Designing a minibinder against fumarylacetoacetate hydrolase

The target is a fumarylacetoacetate hydrolase from Pseudomonadota, and its sequence here may be one domain of the protein. The binding site is a broad surface of strands, loops and parts of helices, which a 66-residue binder meets with its second and third helices and extended loops. All structures and binding outcomes described here are computed rather than measured.

Target sequence: MFFCKPADALVTEDRPVRYPLATEQLHHEVELVVALKSGGVNILEAEADNCIFGYAVGIDLTRRDLQAEAKRSGRPWDLAKSFDESAPLGTIVPRKRIKLNSKSSISLSVNGLNRQLGTLGEMIWNVDEIIQVLSSFYRLQAGDLIFMGTPSGVGPLLPGDDVDASIQGLPPIALRVLERD

Starting binder: MDRYEELDRIASRARATGDVEEVRAATARIMALLDADGEPVPTSRMSPDLLGALRDPEVGGPAYRR

Predicted starting complex, target first:
């Protein structure tokens, strides 16, 4: 269930990504990203807010064909999500400056056509619950980025596609997909 | 002078040591400075060393219904 992305996975806002190696099915997944200012182990829900620096829009780029093969064969899933330029990340807004709630929209369009649309209230686990759960498996630390999951409508990207991802109240990401080198 | 130049210097010096504990301490200091500053943090303003100070654990799972 839990995946790590490599250190070079992050892509700054407004920079393009290259279509990655070893896939014919690159998919988009728009996600709320939580940036931590502190961490620990076994962090209680009631204390989780103290760890949060802020929020950003993120895209969890996934090699869907590799993910499906790994699931069927019982192989590690990390190749599907852990690759160079797999995590575009927008401006991080400090928690104290933003009001996110269950009605805040989260959306992604490709070439101007809506593909994903949901609300933060559709998350099964909220941010505080996720911090408690993750800290029971990992030592969380300052600087950690948590991708909270994606709404329905995930789908393919092709070279030449323009992707716009947004969460109400946060600066959006604009992303261009380039040809594979 | 530029706050991102100072943050970059902190990240670069720690990374140059090759010591994971130095990098962890530098990241904690960077986040404390950003938190005290309280301003939005555009990733387009980050150098590679500063961006690398942010860690990227992913939670793949049940945050949304599928």
């Amino acid at each position: 269930m839990f995946f790590c992305k490599p250190a070079d996975a992050l892509v700054t806002e407004d920079r393009p990504v290259r279509y990655p190696l070893a896939t014919e099915q690159l998919h988009h997944e728009v996600e709320l990203v939580v940036a931590l200012k502190s961490g620990g182990v076994n962090i209680l829900e009631a204390e989780a807010d103290n760890c949060i620096f802020g929020y950003a829009v993120g895209i969890d780029l996934t090699r869907r064909d590799l993910q499906a093969e790994a699931k069927r064969s019982g192989r590690p899933w990390d190749l599907a999500k852990s690759f160079d330029e797999s995590a575009p990340l927008g401006t991080i807004v400090p928690r104290k400056r933003i009001k996110l709630n269950s009605k805040s929209s989260i959306s992604l369009s490709v070439n101007g056509l809506n593909r994903q649309l949901g609300t933060l209230g559709e998350m099964i686990w909220n941010v505080d619950e996720i911090i408690q759960v993750l800290s029971s498996f990992y030592r969380l630390q300052a600087g950690d980025l948590i991708f909270m999951g994606t709404p329905s409508g995930v789908g393919p990207l092709l070279p030449g596609d323009d992707v716009d991802a947004s969460i109400q109240g946060l600066p959006p990401i604009a992303l261009r997909v380039l040809e594979r080198d | 002078m530029d706050r991102y130049e100072e943050l970059d210097r902190i990240a670069s010096r720690a990374r140059a040591t090759g010591d994971v504990e130095e990098v962890r301490a530098a990241t904690a200091r960077i986040m404390a400075l950003l938190d005290a500053d309280g301003e939005p943090v555009p990733t387009s303003r980050m150098s590679p060393d500063l961006l690398g100070a942010l860690r990227d654990p992913e939670v793949g799972g049940p945050a949304y219904r599928r």

Each variant is made from, and compared with, the baseline, meaning the best design so far. Mutations are always in the binder and come in pairs, so their individual effects are inferences.

Introduced into the binder, R24N and S44R give a predicted affinity that is greatly compromised. In the second helix, Asn24 keeps the hydrogen bond to the target's Gln141 but loses arginine's packing against it. In the loop, Arg44 rests on the target's Glu13 as serine did, while the binder's neighboring Thr43 loses its hydrogen bonds to that glutamate. Either loss could matter.

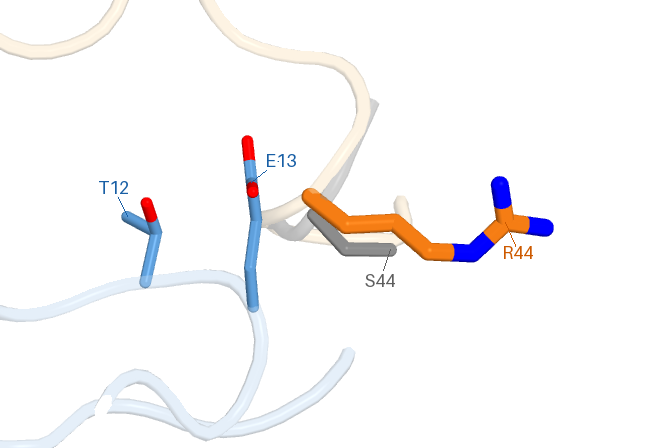
S44R beside the target's Thr12 and Glu13, with the old side chain gray, the new one orange and target residues blue. Only one of the repeated predictions is pictured each time, with dashes for its possible hydrogen bonds; some don't hold up in repeat predictions, and the text doesn't count them.

D35S with L54A is predicted to strongly disfavor complex formation. The variant has no reliable modelled pose, so only the old contacts offer clues. The binder's helical Asp35 forms a salt bridge with the target's Lys37, and its loop residue Leu54 lies against the target's Leu145. Serine removes the charge, and alanine most of the hydrophobic surface.

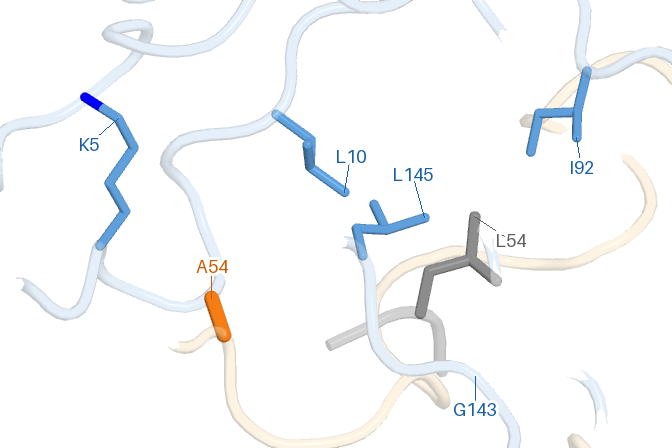
L54A, laid onto the earlier design's pose, with the target's Lys5, Leu10, Ile92, Gly143 and Leu145.

The variant with G61A and R65V is probably indistinguishable from the baseline in predicted binding. Position 61, in the binder's final loop, only grazes the target with either residue. Val65 gives up arginine's packing on the target's Ile124, and the binder's Ala63 loses a backbone hydrogen bond there, suggesting some tolerance near the chain's end. The starting design remains the baseline.

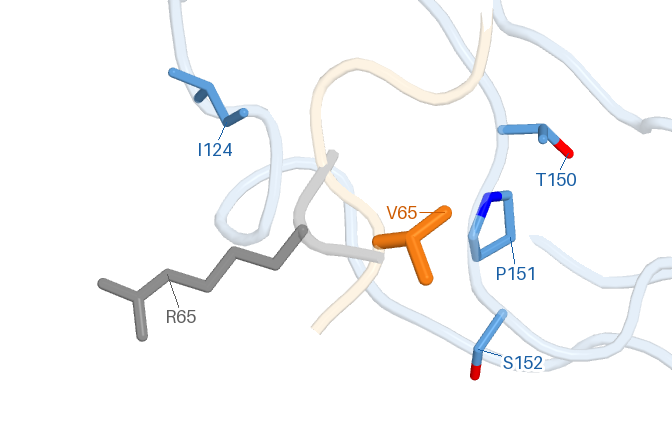
R65V near the target's Ile124, Thr150, Pro151 and Ser152.

Computed against the baseline, E58Y with Y64W is positive for binding. The binder's Glu58, in the same loop, has a salt bridge to the target's Lys81 but sits near the like charges of its Glu31 and Asp60. Tyr58 instead settles among the target's Leu134, Tyr138, Leu140 and Ile146, hydrogen bonds to Asp144, and pairs its backbone with Leu145 and Phe147. The binder's Trp64 keeps tyrosine's contacts around the target's Met123 and Pro151 and extends to Ile106 and Leu120. Relieved repulsion and broader hydrophobic packing may both help. Both mutations enter the baseline.

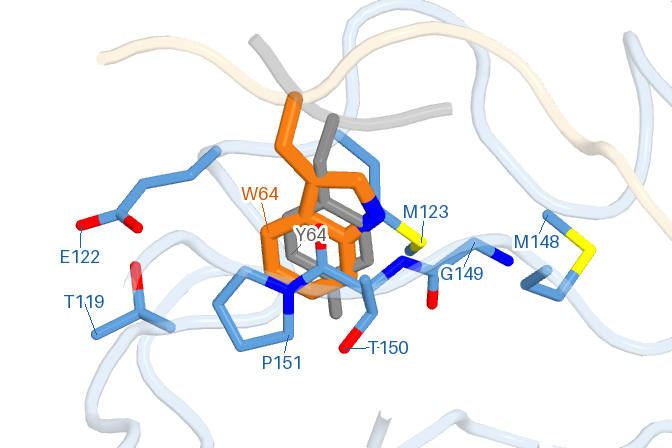
Y64W among the target's Thr119, Glu122, Met123 and Met148 through Pro151.

In this model, M31F and Y58K appear to leave the binder no better or worse at binding the target. Phe31, in the second helix, covers the target's Lys37, Phe53 and Gly143 much as methionine does. Lys58 retains the backbone pairing, lays its long chain against the target's Leu134, Tyr138 and Leu140, and forms a salt bridge with Asp144. A ring thus seems not to be essential at position 58. The baseline is unchanged.

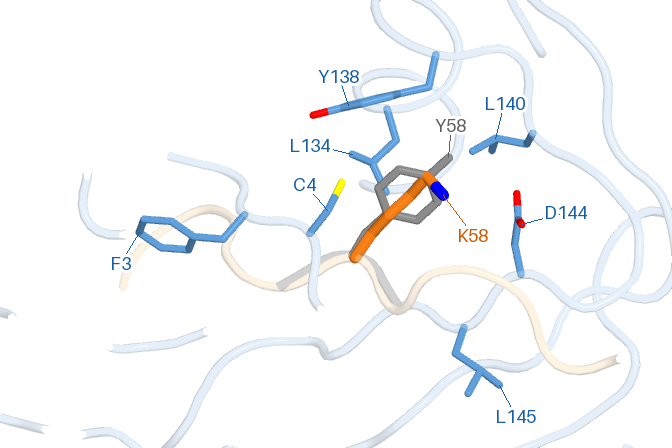
Y58K with the target's Leu134, Tyr138, Leu140 and Asp144 among the surrounding residues.

P40Y and P42L, in the loop after the second helix, give a lower predicted affinity. Tyr40 adds the target's Thr91, Val93 and Pro171 to proline's contact with Arg97, and Leu42 packs on Thr91, which proline only skims. However, the binder's Thr43 loses some hydrogen bonding to the target's Glu13. The rigid prolines may hold this loop in a shape worth more than the added contact.

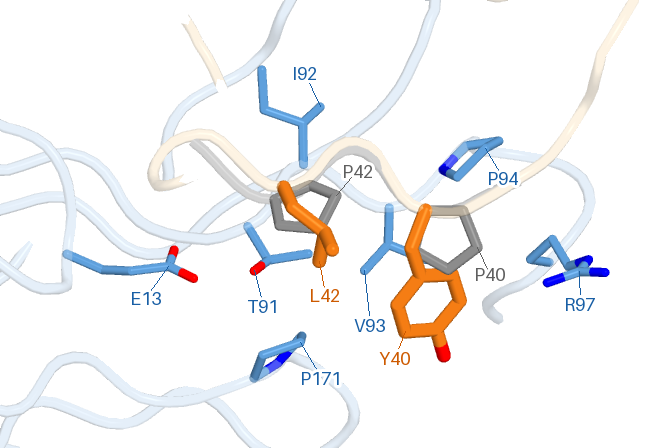
P40Y and P42L near the target's Glu13, Thr91 through Pro94, Arg97 and Pro171.

E39Y with L54V likely disfavors complex formation, by a large computed margin. The binder's Tyr39 hardly reaches the target, whereas glutamate forms a salt bridge with the target's Arg97. The shorter Val54 still touches the target's Leu145 but no longer Leu10. As with alanine, a smaller side chain at position 54 accompanies a steep decline, though the lost salt bridge could also be responsible.

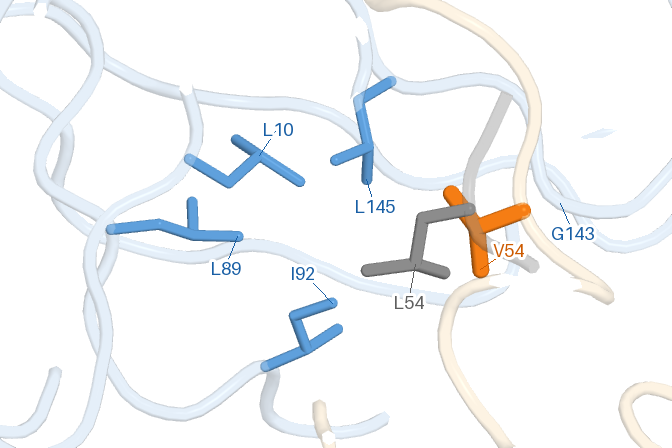
L54V among the target's Leu10, Leu89, Ile92, Gly143 and Leu145.

The variant with L34Q and G52L is predicted to bind far more loosely than the baseline. No dependable pose emerges. Glutamine puts a polar amide where the binder's Leu34 packs on the target's Phe53. Leucine adds bulk in the third helix, where Gly52 just brushes the target's Ala7, and might crowd the interface or distort the binder.

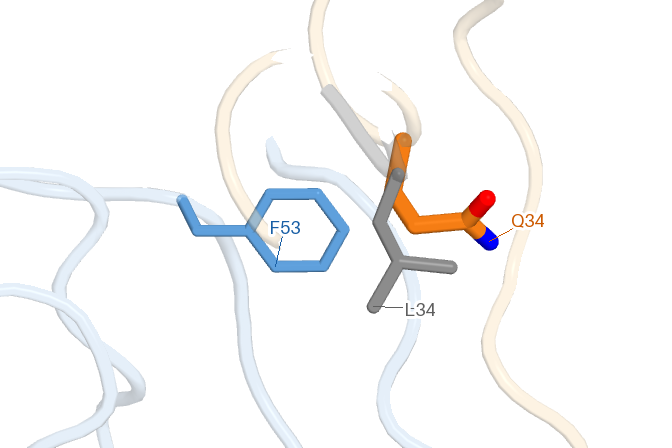
L34Q beside the target's Phe53.

For G38N with D56L, the computed outcome is positive for binding. Asn38, just past the second helix, keeps glycine's backbone hydrogen bond to the target's Arg97 and adds packing against it. In the final loop, Asp56 makes only glancing contact, whereas Leu56 packs on the target's Lys5. The hydrocarbon part of a lysine can be a good partner for leucine, which is also cheaper to bury than a carboxylate. Both mutations are carried forward.

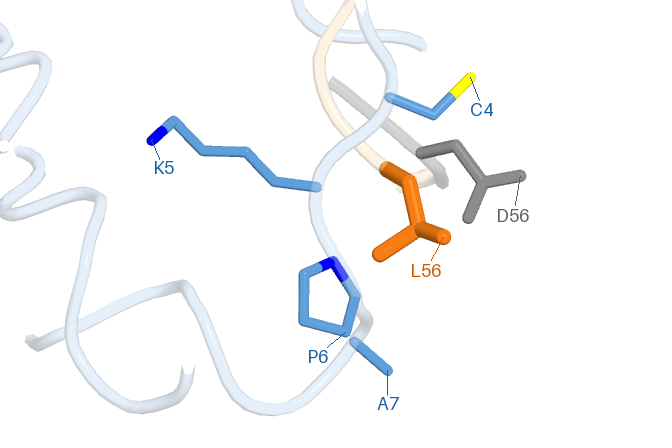
D56L beside the target's Cys4, Lys5, Pro6 and Ala7.

N38E and W64L appear, in this model, to leave the binder worse at binding the target. Glu38 gains a salt bridge to the target's Lys96, but Leu64 loses nearly all of tryptophan's packing, along with its hydrogen bond to the backbone of the target's Met148. Leucine is probably too small to span this patch, and the new ion pair does not compensate.

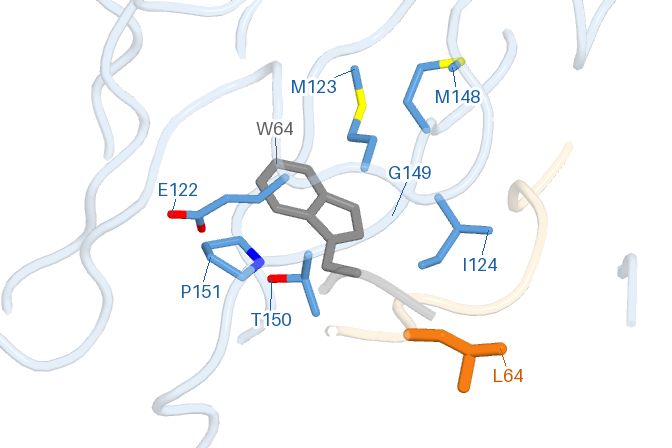
W64L near the target's Glu122 through Ile124 and Met148 through Pro151.

Introducing P42D and L56D compromises the predicted affinity. Position 42 stays marginal to the interface, but the binder's Thr43 again loses a hydrogen bond to the target's Glu13. Restoring Asp56 forfeits the packing on the target's Lys5 and brings a negative charge near its Asp144. This fits a preference for leucine at 56, although replacing the proline may share the cost.

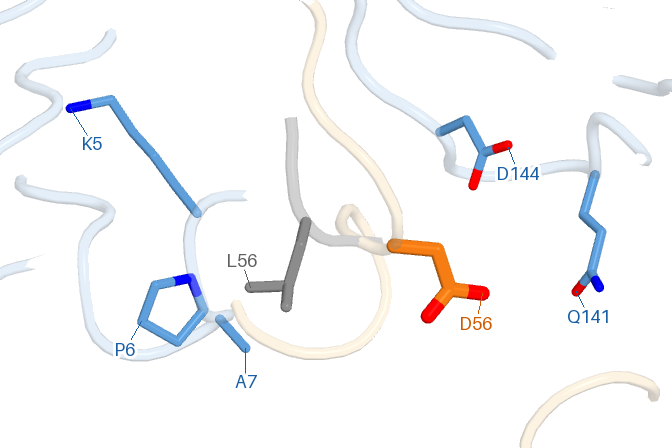
L56D near the target's Lys5, Pro6, Ala7, Gln141 and Asp144.

A28L with L34N, both in the second helix, is expected to strongly disfavor complex formation. Leu28 gains packing on the target's Ala142, but Asn34 scarcely meets the target's Phe53, and the binder's Met31 and Asp35 stop packing on the target's Lys37. The helix seems to sit differently, whether from the added bulk or from another polar replacement of Leu34.

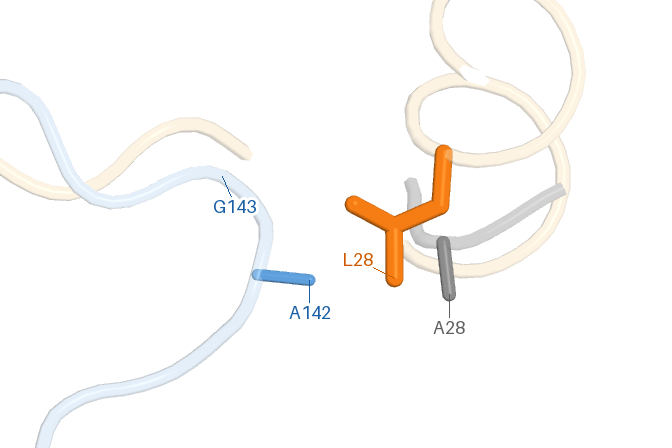
A28L beside the target's Ala142 and Gly143, with the old binder laid onto the new pose.

The variant with S44R and G61Q probably matches the baseline in predicted binding. Arg44 trades serine's contact with the target's Asp14 for a salt bridge to Glu13. Gln61 keeps a backbone hydrogen bond with the target's Met1 and reaches Trp77. These additions bring no net gain and are not kept. Arginine's tolerance here points toward R24N as the problem in the first variant, though the baseline has since changed.

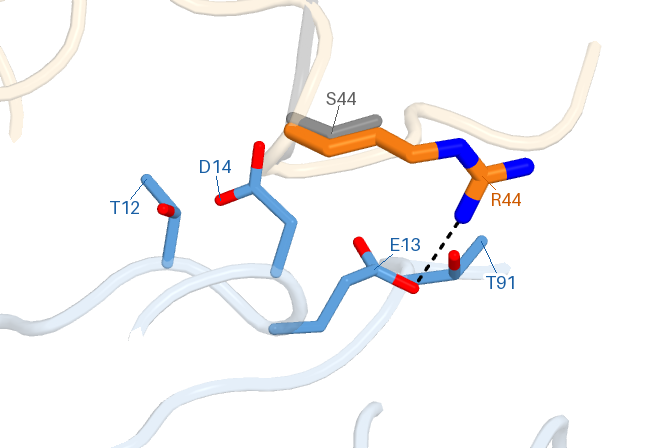
S44R with the target's Thr12, Glu13, Asp14 and Thr91.

Computed against the baseline, L54F with Y58F comes out positive for binding. Phe54 keeps leucine's contacts with the target's Gly143 and Leu145 and exchanges Leu10 for Ile92. In the current baseline's model, Tyr58 touches the target only lightly, whereas Phe58 packs on its Phe2, Leu134 and Ile146 and pairs its backbone with Phe147. Both rings face largely nonpolar surfaces, and dropping the hydroxyl may ease burial. Both mutations join the baseline.

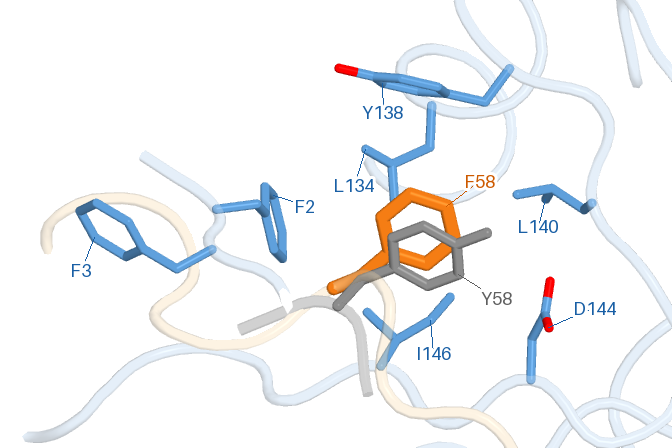
Y58F among the target's Phe2, Phe3, Leu134, Tyr138, Leu140, Asp144 and Ile146.

In this model, M31A and P40G leave the binder much worse at binding the target. The complex has no credible pose. Alanine is presumably too short to replace methionine against the target's Lys37, Phe53, Ala142 and Gly143. Glycine removes proline's packing surface for the target's Arg97 and makes the loop more flexible.

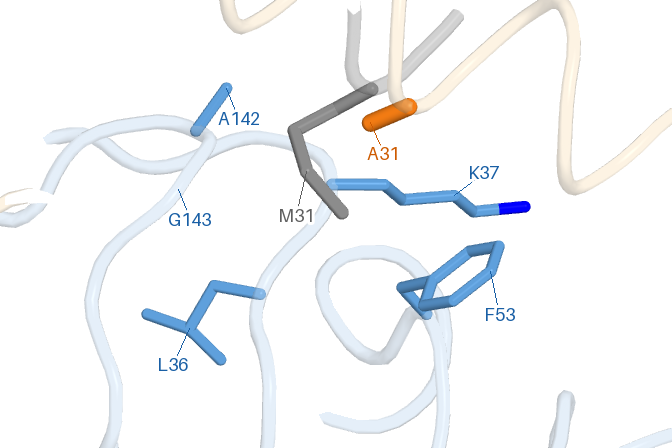
M31A near the target's Leu36, Lys37, Phe53, Ala142 and Gly143.

M31E and F58Y give a sharply reduced predicted affinity. Again the pose is unresolved. Tyrosine at 58 served in earlier baselines, so suspicion falls mainly on Glu31, which would place a charge against the target's Phe53 and Ala142. The nearby Lys37 of the target evidently offers no rescue.

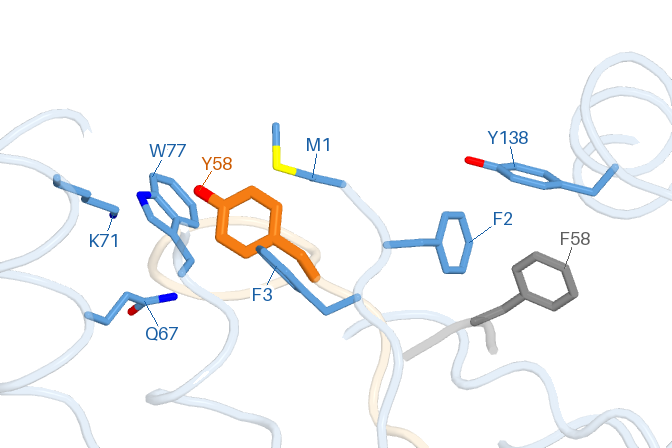
F58Y, laid onto the earlier design's pose, with the target's Met1 through Phe3, Gln67, Lys71, Trp77 and Tyr138.

S44D with V59T likely disfavors complex formation in the model. Asp44 puts a negative charge beside the target's Glu13, where serine and arginine can be accommodated. Thr59, in the final loop, keeps valine's backbone pairing with the target's Phe3 and its packing on Lys5 and Phe147, and adds a hydrogen bond to the Phe3 backbone. Charge repulsion is the simpler explanation, though burying a hydroxyl may also cost something.

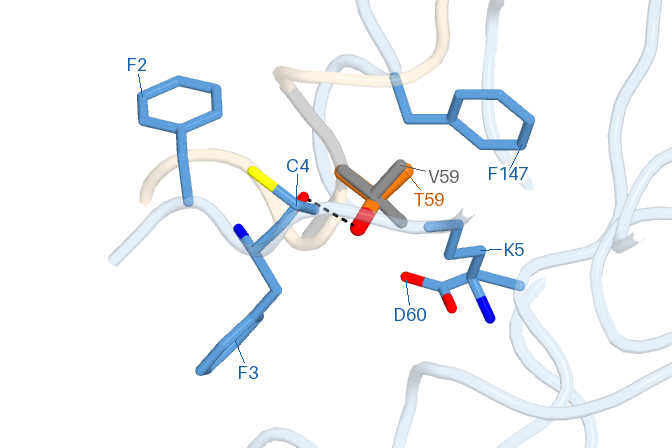
V59T with the target's Phe2 through Lys5, Asp60 and Phe147.

The best design overall carries G38N, L54F, D56L, E58F and Y64W. It is predicted to bind far better than the starting binder, with a confidently modelled interface.

Final binder: MDRYEELDRIASRARATGDVEEVRAATARIMALLDADNEPVPTSRMSPDLLGAFRLPFVGGPAWRR

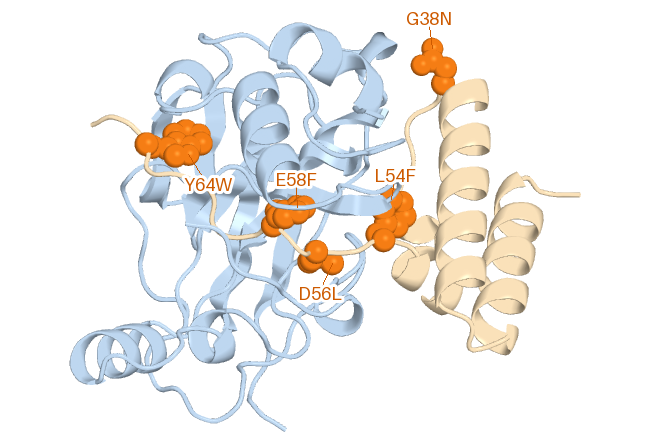
The final complex, with the target pale blue, the binder pale orange and side chains that differ from the start as orange spheres.

For this target, the predictions favor large hydrophobic side chains along an extended binder loop. These are Phe54 against the target's Ile92 and Leu145, Leu56 against Lys5, Phe58 against Phe2, Leu134 and Ile146, and Trp64 across the patch around Met123 and Pro151. On the binder's second helix, they favor methionine or phenylalanine at 31 and leucine at 34, covering the target's Phe53.

Polar contacts complete the modelled interface. The binder's Arg24 meets the target's Gln141, and its Asp35 and Glu39 pair with the target's Lys37 and Arg97. The binder's Thr43 and Arg55, never mutated, engage the target's Glu13 and Asp144, while backbone hydrogen bonds fasten the loops. Binder positions 61 and 65 appear more forgiving.

With the caution that every mutation had a partner, the predictions argue against shrinking binder positions 31, 54 or 64, making 34 polar, placing acids at 31, 44 or 56, and replacing the prolines at 40 and 42.